# Shaping a minibinder against the RelE toxin

The surface this binder covers on RelE, an addiction module toxin from Actinomycetes, centres on a short helix where exposed hydrophobic side chains sit among glutamates. An arginine-bearing helix borders it on one side, and the target's C-terminal tail on the other.

The target sequence: MPYIIEIMDGERYTIEIEPEVCLWLENIPAHHYVIAEQKVDRLAENATTLGEPYTRHLGGRLRELRFHLDGNAQRITYWVAPGRRIVLLPVFRKTRMRETAEVERAHAAQAACEARHVPAAEHAVYSRDIKEELR

The starting design, a three-helix binder of 77 residues: QSFQESLRENARRQARLVRRYAEKHGADKKLVKKFLRLLRKFKKSKNKREAWKVVRQSIKVVRRIKAKVAEKKARQQ

Co-folded model of the target and the binder:
Amino acid sequence: MPYIIEIMDGERYTIEIEPEVCLWLENIPAHHYVIAEQKVDRLAENATTLGEPYTRHLGGRLRELRFHLDGNAQRITYWVAPGRRIVLLPVFRKTRMRETAEVERAHAAQAACEARHVPAAEHAVYSRDIKEELR
Amino acid sequence: QSFQESLRENARRQARLVRRYAEKHGADKKLVKKFLRLLRKFKKSKNKREAWKVVRQSIKVVRRIKAKVAEKKARQQ
């Protein structure tokens, strides 16, 4: 009996963002936003296959997305939630002095996010029109 | 160790970003002060719903700051 595997265009994970991530995305320079958006988009398209060096497991359900903005290492922490969702958690710039504290903060944010009902919000609708900013 | 602690760290970073933008582009000083007041409200949010309400207000202010900078640049052409 023939076996057909149908590859759906909707393999993309839904990106949800926490309030602080939304504010960060709005506030960063336009050229940084273009990069961050591309990295998040790649994560959404490849959530289960995108590994090191682009992502890293931080323990428990916590992961981080890794990239550079003007040579500075950036981290967006996240977790993969039920229902094909990726929830973006605290963002930090990696420095030698703050990494442990930032990871601890991200673990707390993930636990808080998982422990409570998260109402349907505008998490899939956030956008920033950078064309005017780049002129 | 909670929700509010995460918001305080984020607010500090957003303040730095907007001050750098204002210094570089000559942003409207009153709007920058309004944004900084919203950041103080943001870090005091009791729950995610309050935080979202403040974030939506803050985005409007940031976009107005950027729009006024863009208007100034357009008049110089």
């Amino acid at each position: 009996m023939p076996y057909i595997i149908e590859i759906m265009d909707g393999e993309r994970y839904t990106i949800e963002i926490e309030p602080e991530v939304c504010l960060w995305l709005e506030n960063i320079p336009a050229h940084h936003y273009v990069i961050a958006e591309q990295k998040v988009d790649r994560l959404a398209e490849n959530a289960t296959t995108l590994g090191e060096p682009y992502t890293r497991h931080l323990g428990g359900r916590l992961r981080e997305l890794r990239f550079h903005l003007d040579g500075n290492a950036q981290r967006i922490t996240y977790w993969v939630a039920p229902g094909r969702r990726i929830v973006l958690l605290p963002v930090f710039r990696k420095t030698r002095m703050r990494e442990t504290a930032e990871v601890e903060r991200a673990h707390a944010a993930q636990a808080a996010c998982e422990a409570r009902h998260v109402p349907a919000a505008e998490h899939a609708v956030y956008s920033r029109d950078i064309k005017e900013e780049l002129r | 160790q909670s929700f509010q602690e995460s918001l305080r760290e984020n607010a500090r970073r957003q303040a730095r970003l907007v001050r750098r933008y204002a210094e570089k582009h000559g942003a409207d000083k009153k709007l920058v002060k309004k944004f900084l007041r919203l950041l103080r409200k943001f870090k005091k949010s009791k729950n995610k719903r309050e935080a979202w309400k403040v974030v939506r207000q803050s985005i409007k202010v940031v976009r107005r700051i950027k729009a006024k900078v863009a208007e100034k640049k357009a008049r110089q052409q």

Binder helix 1 runs along target E20, W24 and N27 and reaches R98 and R105. Helix 2 rests two phenylalanines on target L23, while helix 3 covers target P19, C22 and E26. All structures and outcomes here come from a structural model, so they are plausible predictions that no experiment has checked.

## Trial 1: E9→F

Q: What happens when E9, on binder helix 1, becomes phenylalanine?

A: The design is far less likely to bind, by the model. E9 forms a salt bridge with target R98, which an uncharged ring cannot keep. Lost charge or added bulk may be responsible, but the variant has no reliable pose to inspect.

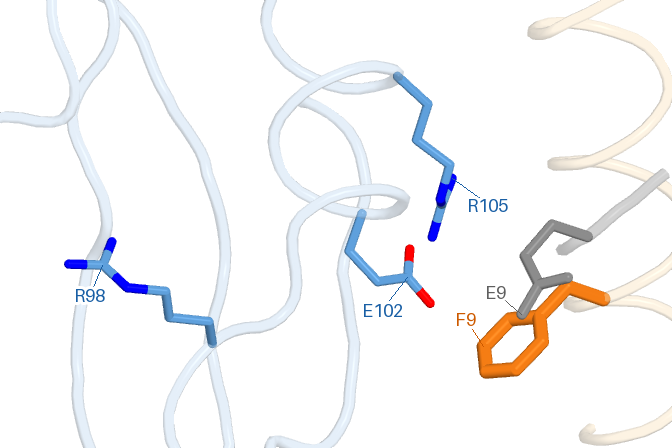
E9→F near target R98, E102 and R105, with the old side chain in gray, the new one in orange and target residues in blue. The close-ups each come from a single predicted structure, whose polar contacts are dashed; the text follows the consensus of the predictions, so the two can differ.

## Trial 2: V55→K

Q: How does lysine fare in place of V55 on binder helix 3?

A: A much weaker binder is expected. V55 sits against target P19 and C22, and with lysine the model cannot place the binder with confidence. A long, charged side chain probably fits poorly on this nonpolar patch.

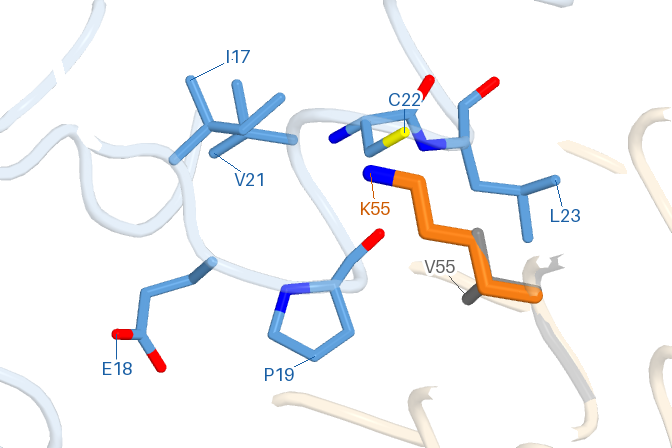
V55→K laid onto the earlier pose, beside target P19, C22 and L23.

## Trial 3: R13→E/L17→I/L39→D/R63→I

Q: What comes of these four mutations, spread over all three binder helices?

A: Binding becomes far less likely, by the model, and no dependable pose emerges. Beforehand, binder R13 and R63 form salt bridges with target E102 and E26, respectively. Binder L17 touches target N27 and I28, and L39 grazes target L23. The set makes the binder more negative opposite several glutamates, a plausible problem, though no single mutation can be blamed.

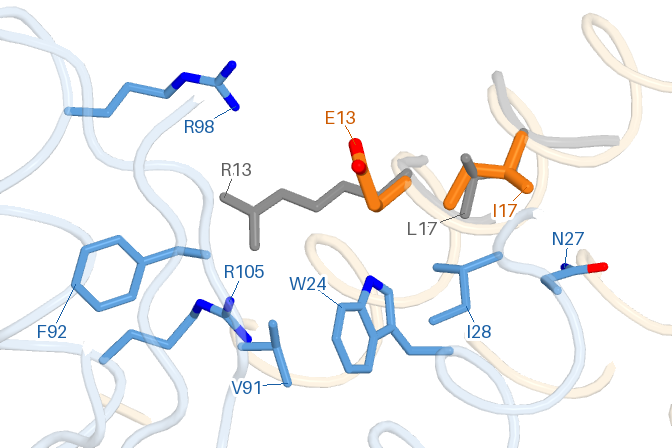
R13→E/L17→I overlaid on the earlier pose, with target N27, I28, V91 and R105.

## Trial 4: F42→L

Q: What if F42, on binder helix 2, becomes leucine?

A: The variant is expected to be a weaker binder. The ring lies across target P19, E20 and L23, whereas leucine only brushes L23. Being hydrophobic seems insufficient here without the size to span the patch.

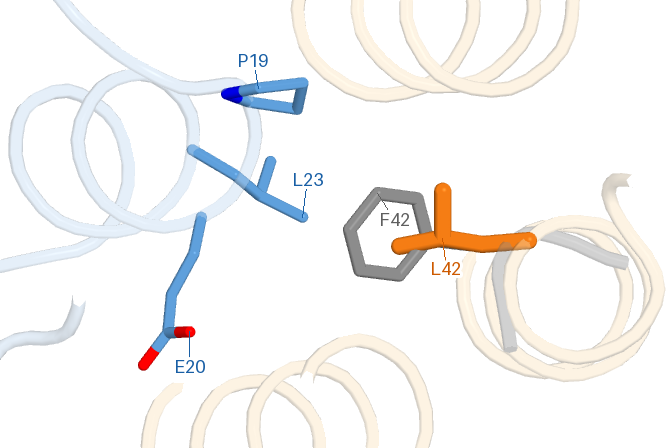
F42→L facing target P19, E20 and L23.

## Trial 5: R13→Q

Q: How does neutral glutamine compare with R13 on binder helix 1?

A: It makes the design more likely to bind, by the model. R13 hydrogen-bonds to the backbone of target V91 and pairs with E102, but also sits near the target's positive R105. Q13 gives up those bonds and only skims target W24, so relief from repulsion may outweigh their loss. R13→Q is carried forward.

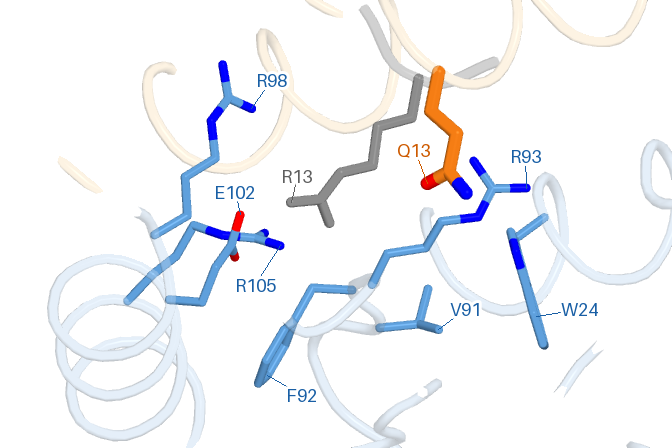
R13→Q among target W24, V91, E102 and R105.

## Trial 6: R63→P

Q: What does proline do in place of R63 on binder helix 3?

A: The model rates it far less likely to bind than the best design so far, and finds no trustworthy pose. R63 makes a salt bridge with target E26 and a hydrogen bond to the backbone of target S127. Proline can supply neither and probably distorts the helix too.

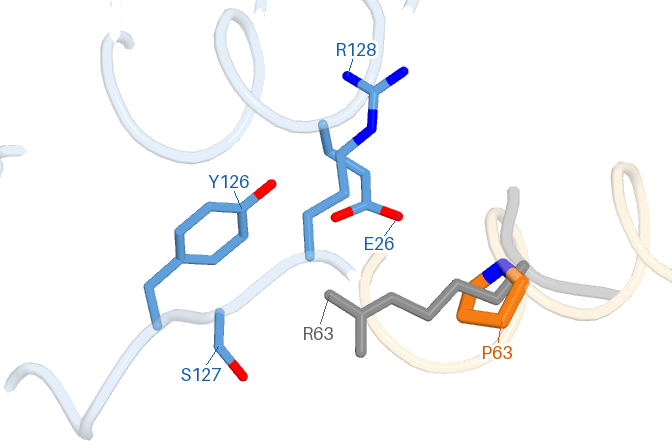
R63→P set onto the earlier pose, near target E26 and S127.

## Trial 7: S6→Q/F35→H/W52→A/V55→I

Q: How does the design respond when these four interface residues change together?

A: It is expected to be a much weaker binder, with no convincing pose. Binder S6 normally hydrogen-bonds to target E20 and R105, and F35 leans on target L23. Binder W52 covers target I17, E18, P19 and C22, sharing the last two with V55. Removing the large tryptophan is an obvious suspect, but its effect is not isolated.

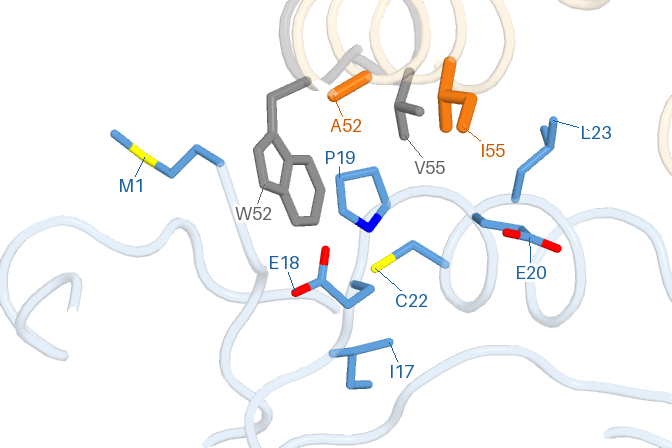
W52→A/V55→I with target I17, E18, P19 and C22.

## Trial 8: F35→L/K48→E/S58→Y/I59→M

Q: What follows from one mutation on binder helix 2 and three on helix 3?

A: This combination is less likely to bind, by the model, and it docks differently. Binder position 35 leaves target L23, and position 48 trades its salt bridge with target E18 for contact with P2. Binder Y58 now meets target I4, while M59 meets target I5 and D41. Reversing the charge beside target E18 could encourage the move, as could the other mutations.

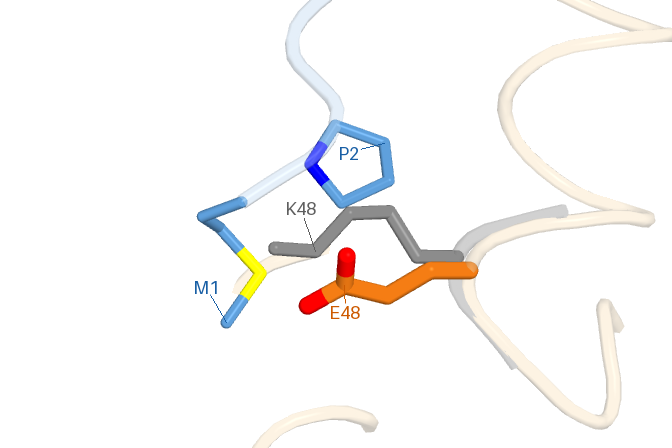
K48→E near target M1 and P2, with the old binder laid onto the new pose.

## Trial 9: L17→I

Q: What does L17→I, on binder helix 1, do by itself?

A: The result is expected to be a stronger binder. Both side chains touch target N27 and I28, so the local contacts do not explain the gain. Elsewhere, binder E9, N10 and Q14 add contacts with target R98, E20 and N27, respectively, while S6 loses a hydrogen bond to target R105. Perhaps the helix settles a little differently. L17→I joins R13→Q in the best design so far.

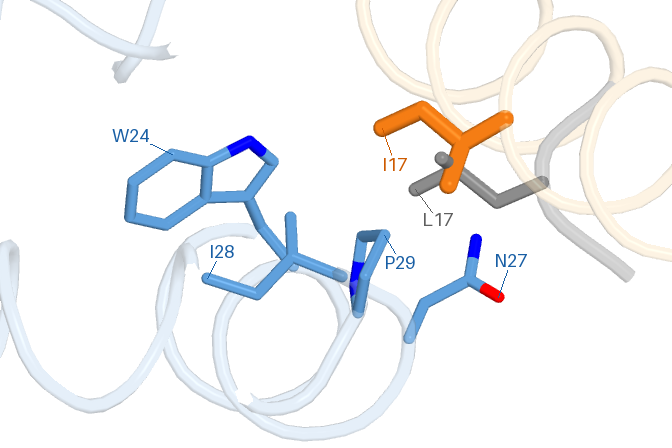
L17→I beside target W24, N27, I28 and P29.

## Trial 10: K48→R

Q: Does it matter whether position 48, on binder helix 3, is lysine or arginine?

A: The two are about equally likely to bind, by the model. Both pair with target E18 and lie near the like charge of target R116. Arginine adds contact with R116, while binder E9 loses its salt bridge and F42 its contact with target L23. K48 stays.

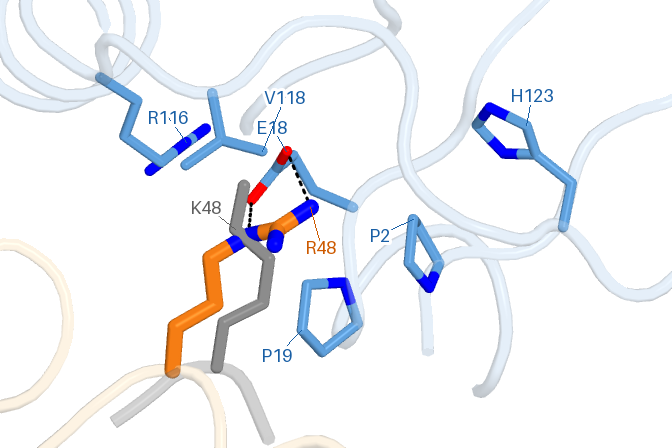
K48→R with target E18, P19 and R116.

## Trial 11: Q14→R/K48→G/R63→G/K66→Y

Q: What is the effect of replacing these four polar residues on binder helices 1 and 3?

A: A far weaker binder is predicted, and its placement is uncertain. Binder K48, R63 and K66 form salt bridges with target E18, E26 and E133, respectively, which their replacements cannot make. Binder Q14 also nestles against target L23 and W24 and hydrogen-bonds to N27. Any of these changes could matter, and two glycines may loosen helix 3.

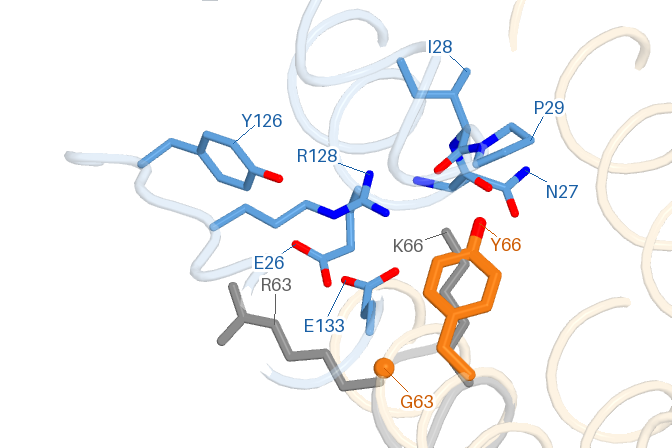
R63→G/K66→Y superimposed on the earlier pose, near target E26, R128 and E133.

## Trial 12: R63→H

Q: How does histidine perform at binder position 63?

A: By the model, this variant is much less likely to bind. Histidine hydrogen-bonds to target E26, but arginine's salt bridge and packing there disappear, along with the bond to target S127. A shorter, mostly neutral side chain appears to be a poor partner for this glutamate.

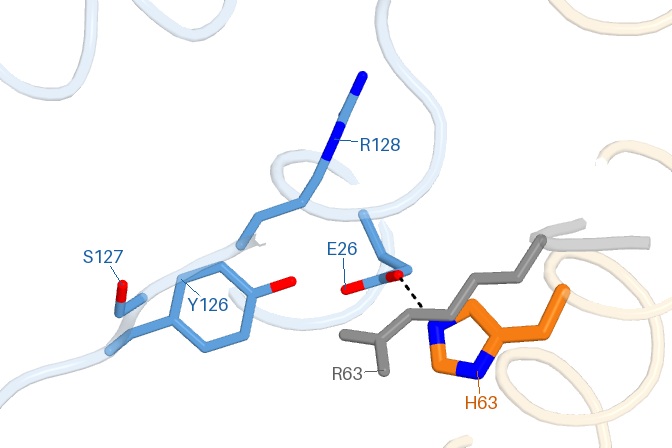
R63→H beside target E26, Y126, S127 and R128.

## Trial 13: N10→R

Q: What if N10, on binder helix 1, grows into arginine?

A: The design is expected to be a far weaker binder. Arginine reaches target L23, W24 and the backbone of V91, but drops asparagine's hydrogen bond to target E20. Binder S6 and E9 also lose contacts with target R105 and R98. The added bulk and charge may push this stretch away from the target's arginines.

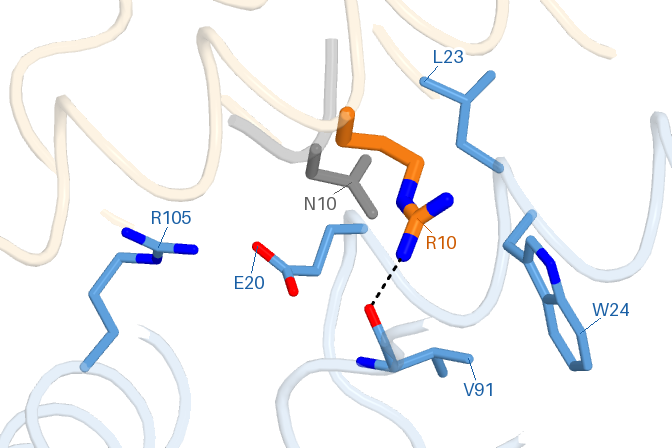
N10→R among target E20, L23, W24, V91 and R105.

## Trial 14: S58→N

Q: How does asparagine do in place of S58 on binder helix 3?

A: It leaves the design much less likely to bind, by the model. Serine scarcely reaches target L23, while asparagine presses against it. Binder S6 and N10 gain hydrogen bonds to target E20, but binder E9, V62 and K66 lose contacts. A larger polar group against leucine may be costly, though the contacts hardly explain so large a drop.

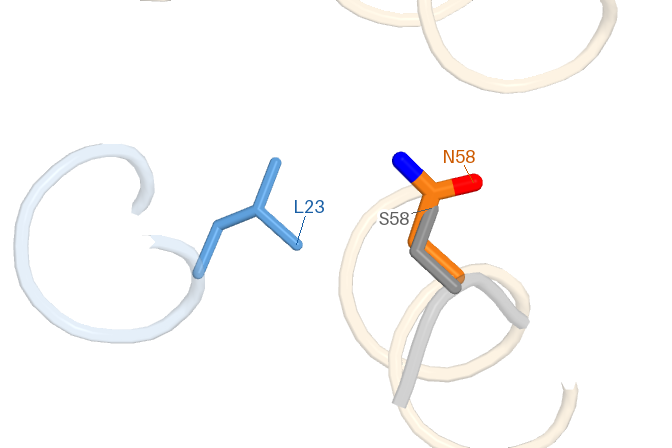
S58→N next to target L23.

## Trial 15: I59→V

Q: What does trimming I59 to valine do on binder helix 3?

A: Predicted binding is essentially unchanged. Either side chain rests against target E26, suggesting that isoleucine's extra carbon contributes little. The best design so far keeps I59.

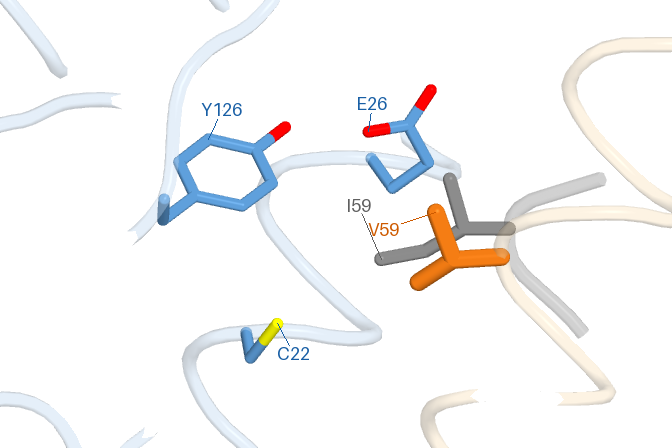
I59→V with target C22, E26 and Y126.

## Trial 16: L7→V/I17→L/F42→I/I59→T

Q: What happens when these four hydrophobic binder residues are exchanged at once?

A: The model expects a much weaker binder and cannot settle on a pose. Binder L7 only grazes target E20, but F42 covers target E20 and L23, and I59 meets target E26. I17→L undoes the earlier gain beside target N27 and I28, and F42→I removes a ring that mattered in trial 4. Several costs may be adding up.

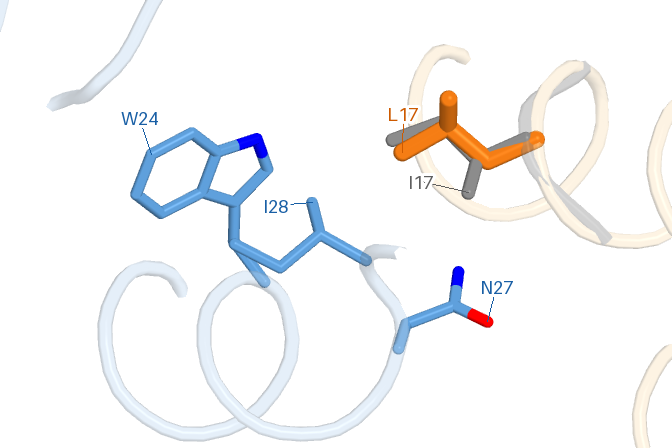
I17→L placed on the earlier pose, beside target W24, N27 and I28.

## Trial 17: R63→K

Q: How does lysine compare with arginine at binder position 63?

A: The design is about as likely to bind as before, by the model. Lysine keeps the packing and salt bridge with target E26, though the bond to target S127 goes and binder E9 and F42 lose some packing. Taken with proline and histidine, this suggests that a long, positive side chain is what counts. R63 is retained.

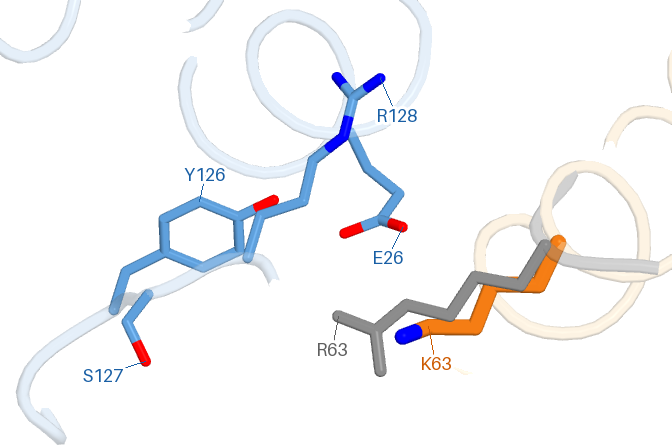
R63→K near target E26, Y126, S127 and R128.

## Trial 18: Q1→M/N10→S/V18→I/K66→H

Q: What comes of mutating the binder's first residue, two sites on helix 1 and one on helix 3?

A: Together they are expected to give a stronger binder. Binder M1 gains contact with target R105, S10 touches target E20 without asparagine's hydrogen bond, and I18, like valine, only skims target N27. Binder H66 exchanges a salt bridge to target E133 for hydrogen bonds to target E133 and R128, removing a like charge beside that arginine. Binder Y21 also picks up target P29. Reduced repulsion may again help, but no mutation can be credited alone. All four are kept.

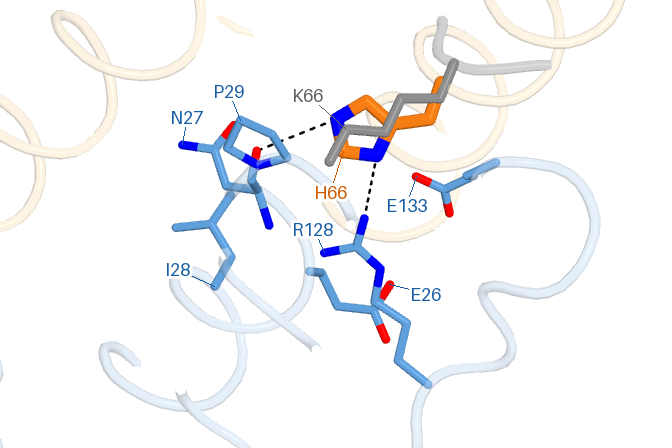
K66→H among target N27, R128 and E133.

## What this target wants from a binder

The best design overall carries Q1→M/N10→S/R13→Q/L17→I/V18→I/K66→H. It is far more likely to bind than the starting design, by the model, and its interface is predicted with confidence.

Its sequence: MSFQESLRESARQQARIIRRYAEKHGADKKLVKKFLRLLRKFKKSKNKREAWKVVRQSIKVVRRIHAKVAEKKARQQ

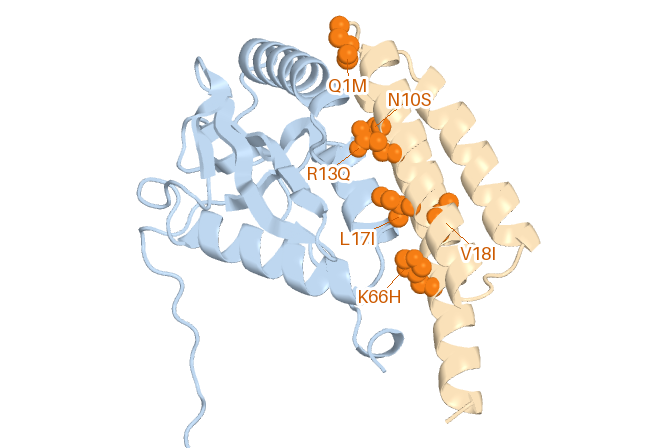
The whole final complex, with the target in pale blue, the binder in pale orange and side chains that differ from the start as orange spheres.

The predictions favor a hydrophobic cover over target P19, C22 and L23, supplied by binder F35, F42, A51, W52 and V55. Single mutations support an aromatic ring at 42 and a compact nonpolar residue at 55, while the case for F35 and W52 rests on contacts and combined mutations. Isoleucine is preferred to leucine at binder position 17, next to where Q14 hydrogen-bonds to target N27. Position 59 accepts isoleucine or valine.

Around this core, the model favors lysine or arginine at binder positions 48 and 63, facing target E18 and E26, and glutamate at 9, facing target R98. Where the target mixes charges, at E102 with R105 and at E133 with R128, neutral or mostly neutral polar partners seem to suit: glutamine at binder position 13 and, less certainly, histidine at 66.

The binder substitutions to avoid, on these predictions, are phenylalanine at 9, arginine at 10, leucine at 42, lysine at 55, asparagine at 58, and proline or histidine at 63. Positions 10 and 58 appear best kept small, since a larger side chain there can touch more of the target and still make predicted binding much weaker.